Side-chain swaps in a nanobody against Glutaredoxin.1/MT3292

The site on the actinomycete protein Glutaredoxin.1/MT3292 posed a mixed chemical problem. Its largely helical surface set tryptophans and leucines, which favor burial, beside arginines, which need water or polar partners. A binder had to accommodate both.

Target sequence: MGEREVVVYWRPGCPFCWRLRTGLRRRGLPTKEVNIWSDPDAAAVVRSVAGGHETVPTVVVGDLAMVNPTAGQVVNAVRAHAPELLARSSNGGWWTVLRSRLGAR

Starting nanobody sequence: QVKLQESGGGLVQPGGSLRLSCASSVPISIFYPIGWYRQAPGKQRELVAGINSRSDTFYADSVKGRFTISRDDAKNTVFLQMNSLTTEDTAVYYCNAVLMTEYGDYDYWGQGTQVTVSS

Structure prediction before any mutation:
Amino acid sequence: MGEREVVVYWRPGCPFCWRLRTGLRRRGLPTKEVNIWSDPDAAAVVRSVAGGHETVPTVVVGDLAMVNPTAGQVVNAVRAHAPELLARSSNGGWWTVLRSRLGAR
Amino acid sequence: QVKLQESGGGLVQPGGSLRLSCASSVPISIFYPIGWYRQAPGKQRELVAGINSRSDTFYADSVKGRFTISRDDAKNTVFLQMNSLTTEDTAVYYCNAVLMTEYGDYDYWGQGTQVTVSS
């Protein structure tokens, strides 16, 4: 449970969230996407790092929080602070999206 | 309206080959990612192969070295080349494409194409 992951906080109908999520997936960076409208604990996390506001998209990697970052900024931060996650993204994690479709269908 | 149509299934002898196609009514460049799945009678659907927008590929262990997934963006089509087929490959094969939207990820599934490997 100490493994780091890139957590992307988003909400439905958020164009900046959509742009970030697509940009990260195009780059092959595995992420955990969390809809703050359906997860009160996640909304609280966002408020704790965004000055009390539920500003999305917000990205958290360990202790690092980024409010409204670009996909490039996220990748650069991961390279600097959790480079092991980039090695996993090179061909190790992107296909798990496909496996998750089995459970949803 | 997004539609996926599989084709290329059929009856083949063990050791034979088939090539499946998944034709999309819209450009496939908008999907992140696309995959082939199969479901044999009485079994759960399983992931067979996948391809992302960078053309990186994934294969289930049971098909590695025998199956090849590919894409032709100009033809809006994803292919599954299946070689050295065995009776264990008998299933309905489905393609799936994941569309990312502002409201979440949505799946589009084809209707499936039957592959039967029998002597």
């Amino acid at each position: 449970m100490g493994e780091r992951e890139v957590v992307v906080y988003w909400r439905p109908g958020c164009p900046f969230c959509w742009r970030l999520r697509t940009g990260l997936r195009r780059r092959g960076l595995p992420t955990k996407e969390v809809n703050i409208w359906s997860d009160p604990d996640a909304a609280a996390v966002v408020r704790s790092v965004a000055g009390g506001h539920e500003t999305v998209p917000t990205v958290v990697v360990g202790d690092l929080a980024m409010v409204n970052p670009t996909a490039g900024q996220v990748v650069n931060a991961v390279r600097a602070h959790a480079p092991e996650l980039l090695a996993r993204s090179s061909n190790g994690g992107w296909w798990t999206v496909l496996r998750s479709r089995l459970g949803a269908r | 309206q997004v539609k996926l149509q599989e084709s290329g299934g059929g009856l083949v002898q063990p050791g034979g080959s088939l090539r499946l196609s998944c034709a999309s009514s819209v450009p496939i460049s908008i999907f992140y990612p696309i995959g082939w799945y199969r479901q044999a009678p009485g079994k759960q659907r399983e992931l067979v192969a996948g391809i992302n927008s960078r053309s990186d590929t994934f294969y289930a262990d049971s098909v590695k070295g025998r199956f090849t997934i590919s894409r032709d963006d100009a033809k809006n089509t994803v292919f599954l080349q299946m070689n050295s087929l065995t009776t264990e490959d008998t299933a309905v094969y489905y393609c799936n494409a994941v569309l990312m939207t502002e409201y979440g990820d949505y799946d589009y599934w084809g209707q499936g194409t039957q592959v039967t490997v029998s002597s």

All structures and outcomes came from computation, and none was measured experimentally. Residues are numbered sequentially along each chain, not by an antibody scheme.

The starting design was the first lead. Its CDR1, CDR2 and framework covered the target's Trp94 to Leu102 helix, while CDR3 reached across target Arg21 and Trp18 to the loop around Gly13. Swaps always refer to binder residues.

Design 1. According to the prediction, arginine in place of Gly50 made the binder much worse at holding the target. This CDR2 glycine had only grazed target Trp94 and Leu98, and the variant had no reliable placement. A long, charged side chain probably found too little room beside these hydrophobic residues.

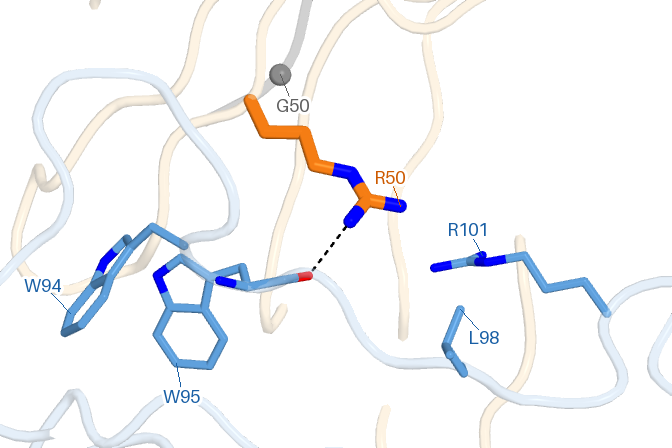
Arginine in place of Gly50 near target Trp94, Trp95, Leu98 and Arg101, with the old side chain gray, the new one orange and target residues blue. Dashes in these pictures mark polar contacts in a single prediction; the text goes by what most predictions agree on, which may be fewer bonds.

Design 2. Glutamine in place of Asn96, phenylalanine in place of Glu102 and tyrosine in place of Gly104 gave a large loss in predicted affinity. In CDR3, Glu102 had formed a backbone-to-backbone hydrogen bond with target Gly13 and rested on Pro15 and Trp18, whereas the other two made only faint contact. No dependable pose emerged. Added bulk may have disturbed the loop, but no swap was isolated.

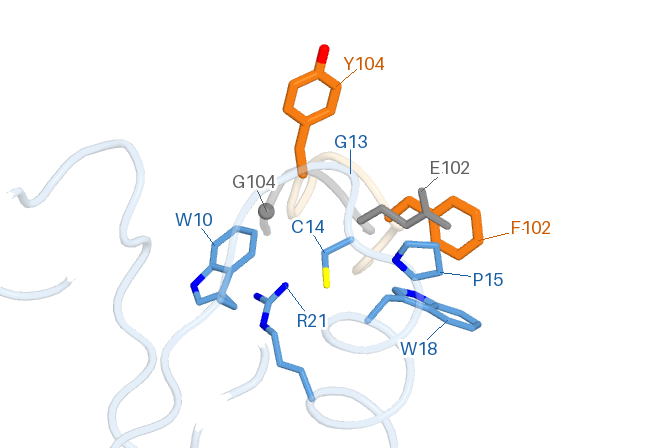
Phenylalanine in place of Glu102 and tyrosine in place of Gly104, with target Trp10, Gly13, Pro15, Trp18 and Arg21.

Design 3. Arginine in place of Ile51, proline in place of Gly104 and asparagine in place of Asp107 rendered the binder far less potent than the current lead in the model. Asp107 in CDR3 had formed a salt bridge with target Arg101, which a neutral amide cannot do. The other two positions lay at the fringe of the interface. Without a credible pose, the cause remained open.

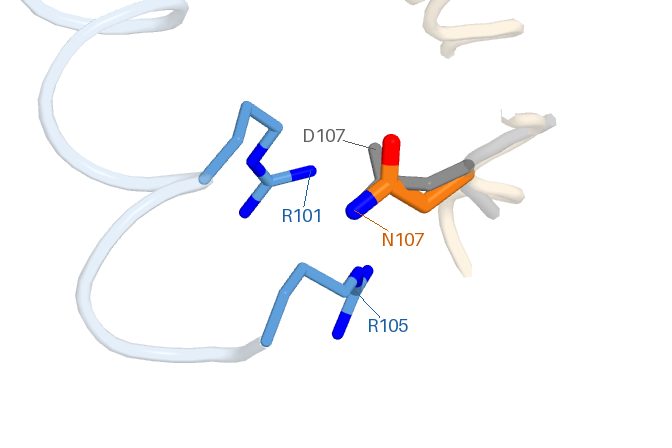
Asparagine in place of Asp107 near target Arg101 and Arg105, with the variant laid onto the earlier design's pose.

Design 4. Threonine in place of Tyr103 likely made a much poorer binder than the current lead. The CDR3 tyrosine had lain against target Pro12 and Gly13, and the model could not place the variant with confidence. A broad ring presumably covered this loop in a way that a short side chain could not.

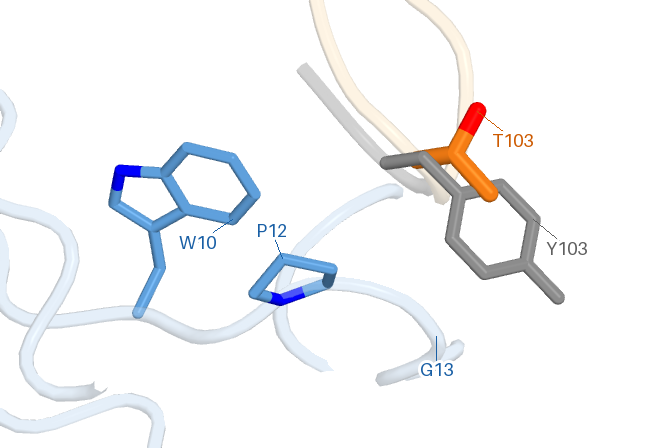
Threonine in place of Tyr103 beside target Trp10, Pro12 and Gly13.

Design 5. Methionine in place of Pro33, phenylalanine in place of Ile34 and serine in place of Thr101 counted as a setback for predicted binding. In CDR1, Met33 kept the proline's contacts with target Trp94, Val97 and Leu98, and position 34 stayed peripheral. Ser101 kept the backbone hydrogen bond to target Arg21. Despite some new packing elsewhere, binder Tyr32 lost its hydrogen bonds to target Arg25 and Arg26, suggesting an unfavorable adjustment of CDR1.

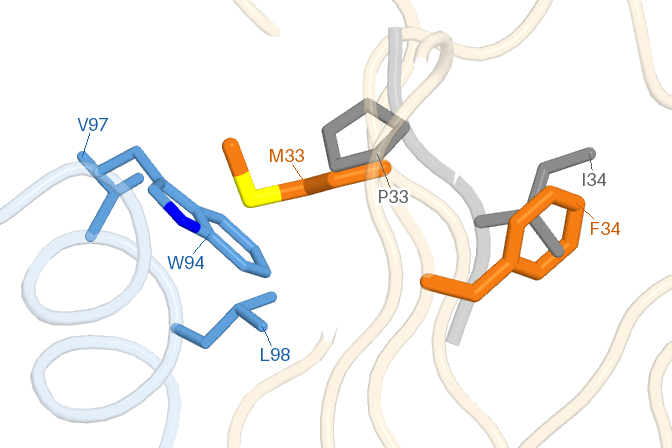
Methionine in place of Pro33 and phenylalanine in place of Ile34, with target Trp94, Val97 and Leu98.

Design 6. With tyrosine in place of Gly50, arginine in place of Tyr103 and asparagine in place of Asp107, the complex was predicted to form far less readily. No trustworthy pose was found. Two swaps altered positions already sensitive in designs 1 and 4, so the loss could not be assigned to removing the salt bridge with target Arg101.

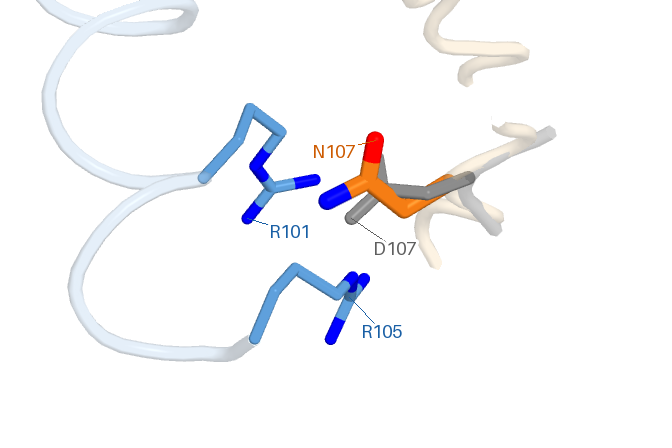
Asparagine in place of Asp107 beside target Arg101 and Arg105, shown with the variant superimposed on the earlier design's pose.

Design 7. Threonine in place of Tyr32, arginine in place of Pro33 and tyrosine in place of Phe58 were predicted to weaken the binder's hold greatly. Tyr32 had engaged target Arg25 and Arg26, Pro33 had sat on the hydrophobic helix, and Phe58 in CDR2 had met target Trp94 and Trp95. The variant's placement was unreliable. A charge on that nonpolar patch was one plausible cause.

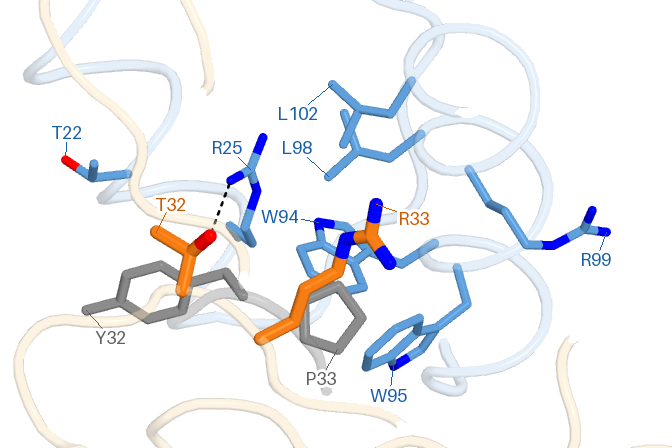
Arginine in place of Pro33 and threonine in place of Tyr32, with target residues including Arg25, Trp94, Trp95 and Leu98.

Design 8. The variant with lysine in place of Asn52, aspartate in place of Thr101 and alanine in place of Gly104 showed a large loss in computed affinity. Asn52 in CDR2 had rested on target Trp94, and the Thr101 backbone had bonded to target Arg21. No convincing pose remained. Lysine may have suited the arginine-rich surroundings poorly, or CDR3 may have needed glycine's flexibility.

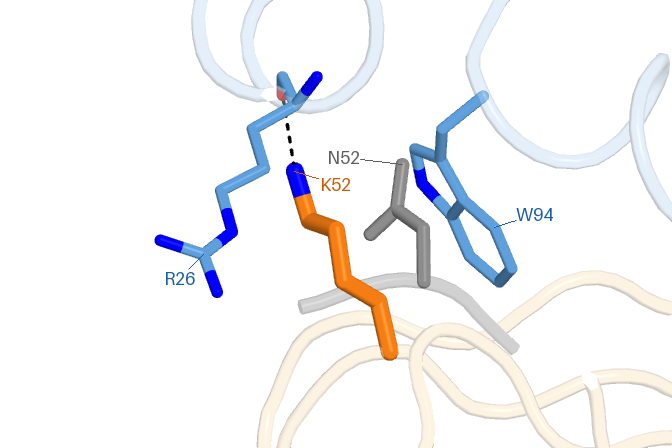
Lysine in place of Asn52 near target Arg26 and Trp94.

Design 9. Lysine in place of Arg54, tyrosine in place of Glu102 and glycine in place of Tyr103 left the binder far less potent by prediction. In CDR2, Lys54 lost the arginine's hydrogen bond to the target Arg27 backbone. Tyr102 preserved the backbone bond to target Gly13 and the packing against Pro15 and Trp18. Gly103 scarcely reached target Pro12 and Gly13, consistent with a need for the ring.

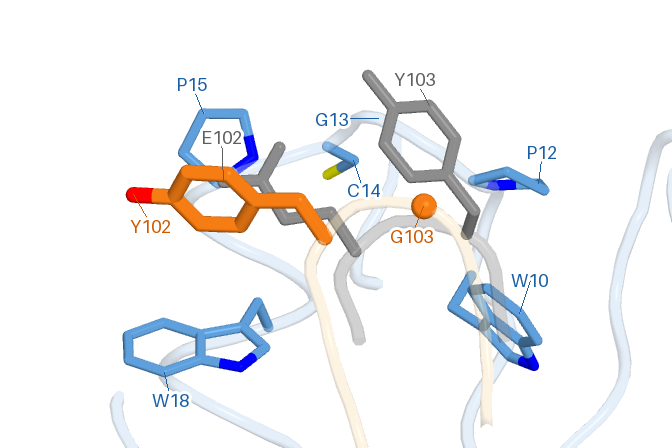
Tyrosine in place of Glu102 and glycine in place of Tyr103, with target Pro12, Gly13, Pro15 and Trp18.

Design 10. Glutamine in place of Asn96, threonine in place of Val98 and proline in place of Tyr103 likely gave a far poorer binder than the current lead. In CDR3, Gln96 and Thr98 both met target Arg101, the threonine adding a hydrogen bond while giving up target Val97. However, Pro103 hardly contacted target Pro12 and Gly13, binder Tyr32 released target Arg26, and binder Thr101 lost its bond to target Arg21. Removing Tyr103 may have masked any benefit.

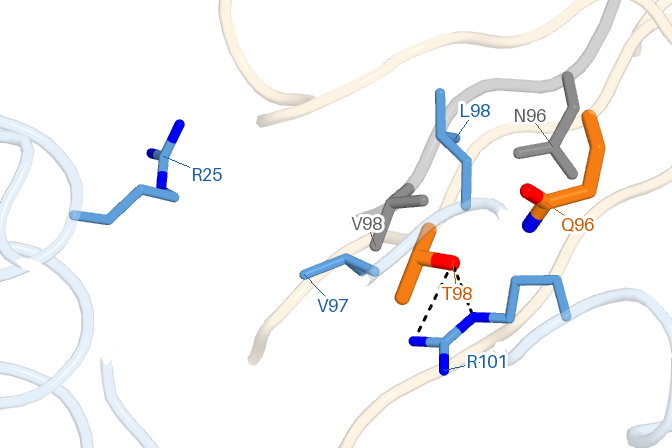
Threonine in place of Val98 and glutamine in place of Asn96, with target Arg25, Val97, Leu98 and Arg101.

Design 11. Glutamine in place of Arg54, leucine in place of Met100 and serine in place of Asp107 counted as an advance for predicted binding. Gln54 hydrogen-bonded to target Arg88 and the Arg26 backbone and lay against Arg27. Binder Ser53 and Asp56 also gained contacts. In CDR3, Leu100 retained methionine's backbone bond to target Trp18 and packing against Arg21, Thr22 and Arg25. Ser107 exchanged the salt bridge with target Arg101 for a hydrogen bond, and binder Thr101 and Asp105 lost their bonds to target Arg21. Removing a positive charge near several arginines may have helped, although no swap was isolated. All three were carried forward in the new lead.

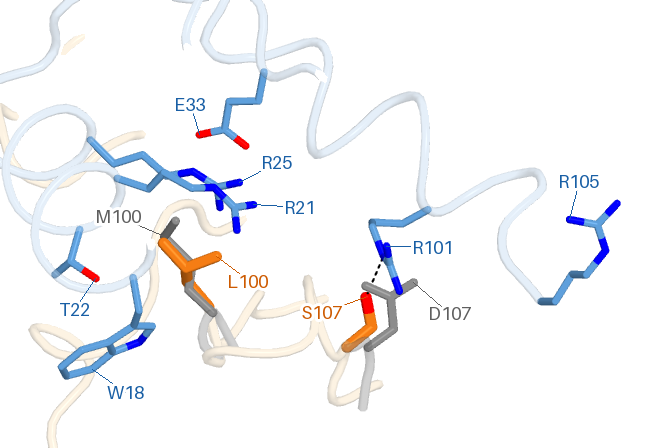
Leucine in place of Met100 and serine in place of Asp107, with target Trp18, Arg21, Thr22, Arg25 and Arg101.

Design 12. With threonine in place of Ile51, threonine in place of Phe58 and methionine in place of Tyr106, the modelled complex formed much less readily than with the current lead. Thr58 still met target Trp94 but lost Trp95. Thr51 remained marginal, and Met106 in CDR3 made no lasting contact. Some packing appeared elsewhere, but binder Tyr32 and Ser53 lost hydrogen bonds and framework Arg45 left target Leu102. Reduced coverage of the tryptophan pair probably contributed.

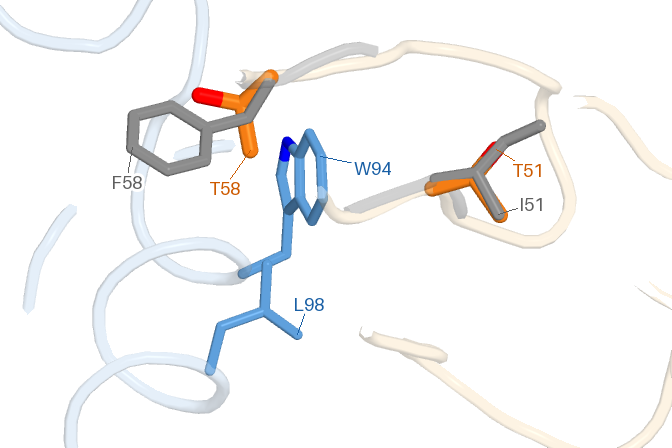
Threonine in place of both Phe58 and Ile51 near target Trp94 and Leu98, with the old binder laid onto the new pose.

Design 13. According to the prediction, valine in place of Gly35, tyrosine in place of Gly50 and leucine in place of Phe58 made the binder much worse at holding the target. Both glycines had lightly brushed target Leu98, and the variant could not be placed reliably. As in designs 1 and 6, added bulk may have filled space that the target helix needed.

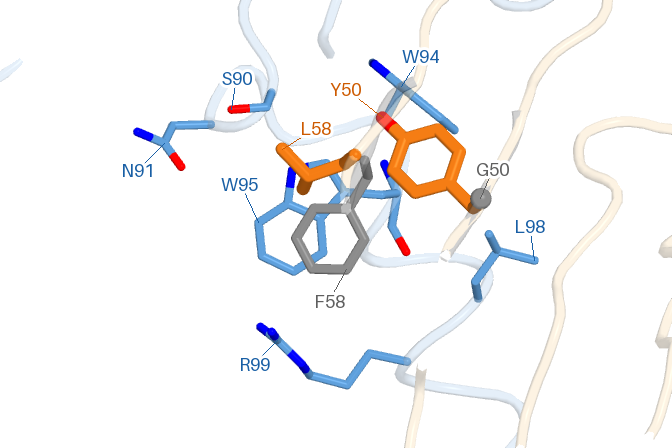
Leucine in place of Phe58 and tyrosine in place of Gly50 near target Trp94, Trp95 and Leu98, with the variant laid onto the earlier design's pose.

Design 14. Asparagine in place of Pro33 produced a large loss in predicted affinity. Proline had nestled against target Trp94, Val97 and Leu98, and the variant had no dependable pose. A polar amide presumably matched this patch poorly. Since hydrophobic methionine had also appeared in a poorer design, proline's compact, rigid shape may have mattered too.

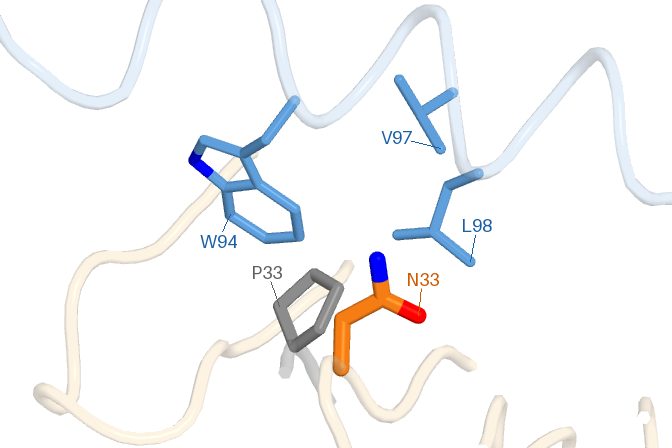
Asparagine in place of Pro33 against target Trp94, Val97 and Leu98.

Design 15. Lysine in place of Ile51 rendered the binder far less potent than the current lead in the model. Isoleucine had only skimmed target Trp94, and lysine likewise skimmed Trp95, but the pose moved. Framework Tyr37 lost its hydrogen bond and packing with target Leu98, and binder Pro33 exchanged target Val97 for Trp95. Binder Asp105 regained its salt bridge with target Arg21. Given its slight contact, Ile51 probably served to support the nanobody's own structure.

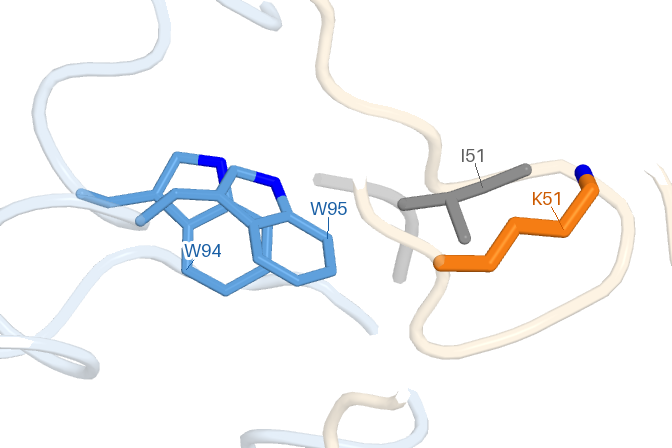
Lysine in place of Ile51 near target Trp94 and Trp95.

Design 16. Asparagine in place of Val98 likely made a better binder than the current lead. Valine had pressed against target Val97 and Arg101, whereas asparagine hydrogen-bonded to Arg101. That arginine also gained a salt bridge from binder Asp105 and packing from Ser107, and binder Tyr32 reached target Trp94. Binder Ser53 and Gln54 lost their bonds to the target Arg26 backbone. The polar network around Arg101 apparently outweighed these losses, although threonine's similar bond had not rescued design 10. The swap was kept.

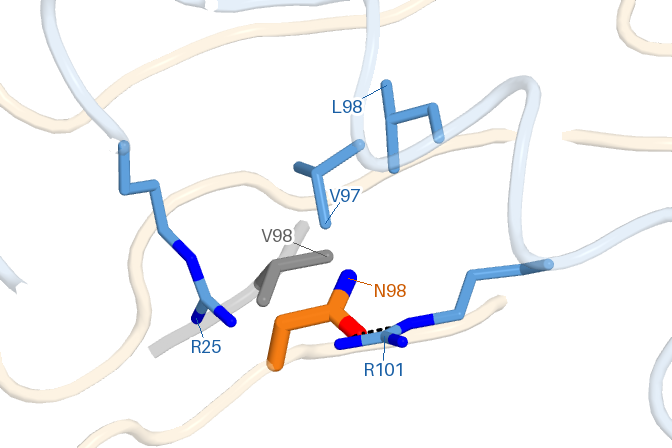
Asparagine in place of Val98, with target Arg25, Val97, Leu98 and Arg101.

Design 16 was the best overall, carrying Gln54, Asn98, Leu100 and Ser107. It was predicted to bind far better than the starting design, with moderate confidence in the modelled interface.

Final nanobody sequence: QVKLQESGGGLVQPGGSLRLSCASSVPISIFYPIGWYRQAPGKQRELVAGINSQSDTFYADSVKGRFTISRDDAKNTVFLQMNSLTTEDTAVYYCNANLLTEYGDYSYWGQGTQVTVSS

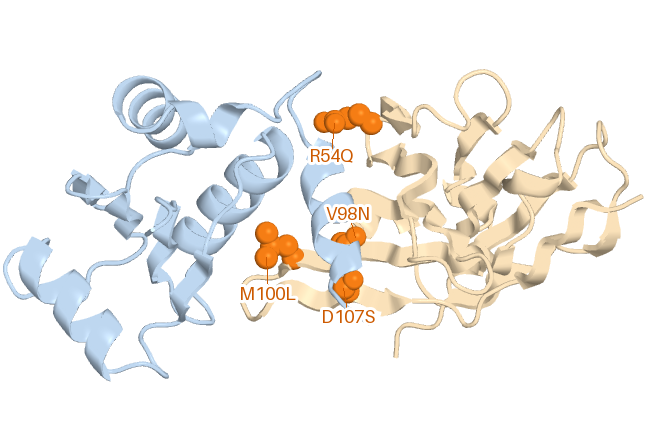
The whole final complex, with the target pale blue, the binder pale orange and side chains that differ from the start as orange spheres.

The predictions favored close nonpolar coverage of the target's Trp94 to Leu102 helix. Binder Pro33 supplied a compact ring, Phe58 spanned the two tryptophans, and framework Tyr37 and Leu47 covered target Leu98. Side-chain-free Gly50 apparently left room for the helix, with hydrophobic Ile51 supporting the fit. At the other end of the site, the models favored aromatic Tyr103 against target Pro12 and Gly13, with the backbones of binder Glu102 and Leu100 bonded to target Gly13 and Trp18.

The target's arginines appeared to suit neutral polar or acidic partners. Binder Asn98, Asp105 and Ser107 surrounded target Arg101, while Tyr32, Leu100 and Asp105 engaged target Arg25. Neutral Gln54 was retained, but its early contacts did not persist, so its contribution was uncertain.

Single swaps argued against a bulky, charged residue at binder position 50, a polar one at 33, lysine at 51 and a small side chain at 103. Replacing Phe58 or Gly104 was also disfavored, though only in combination with other swaps.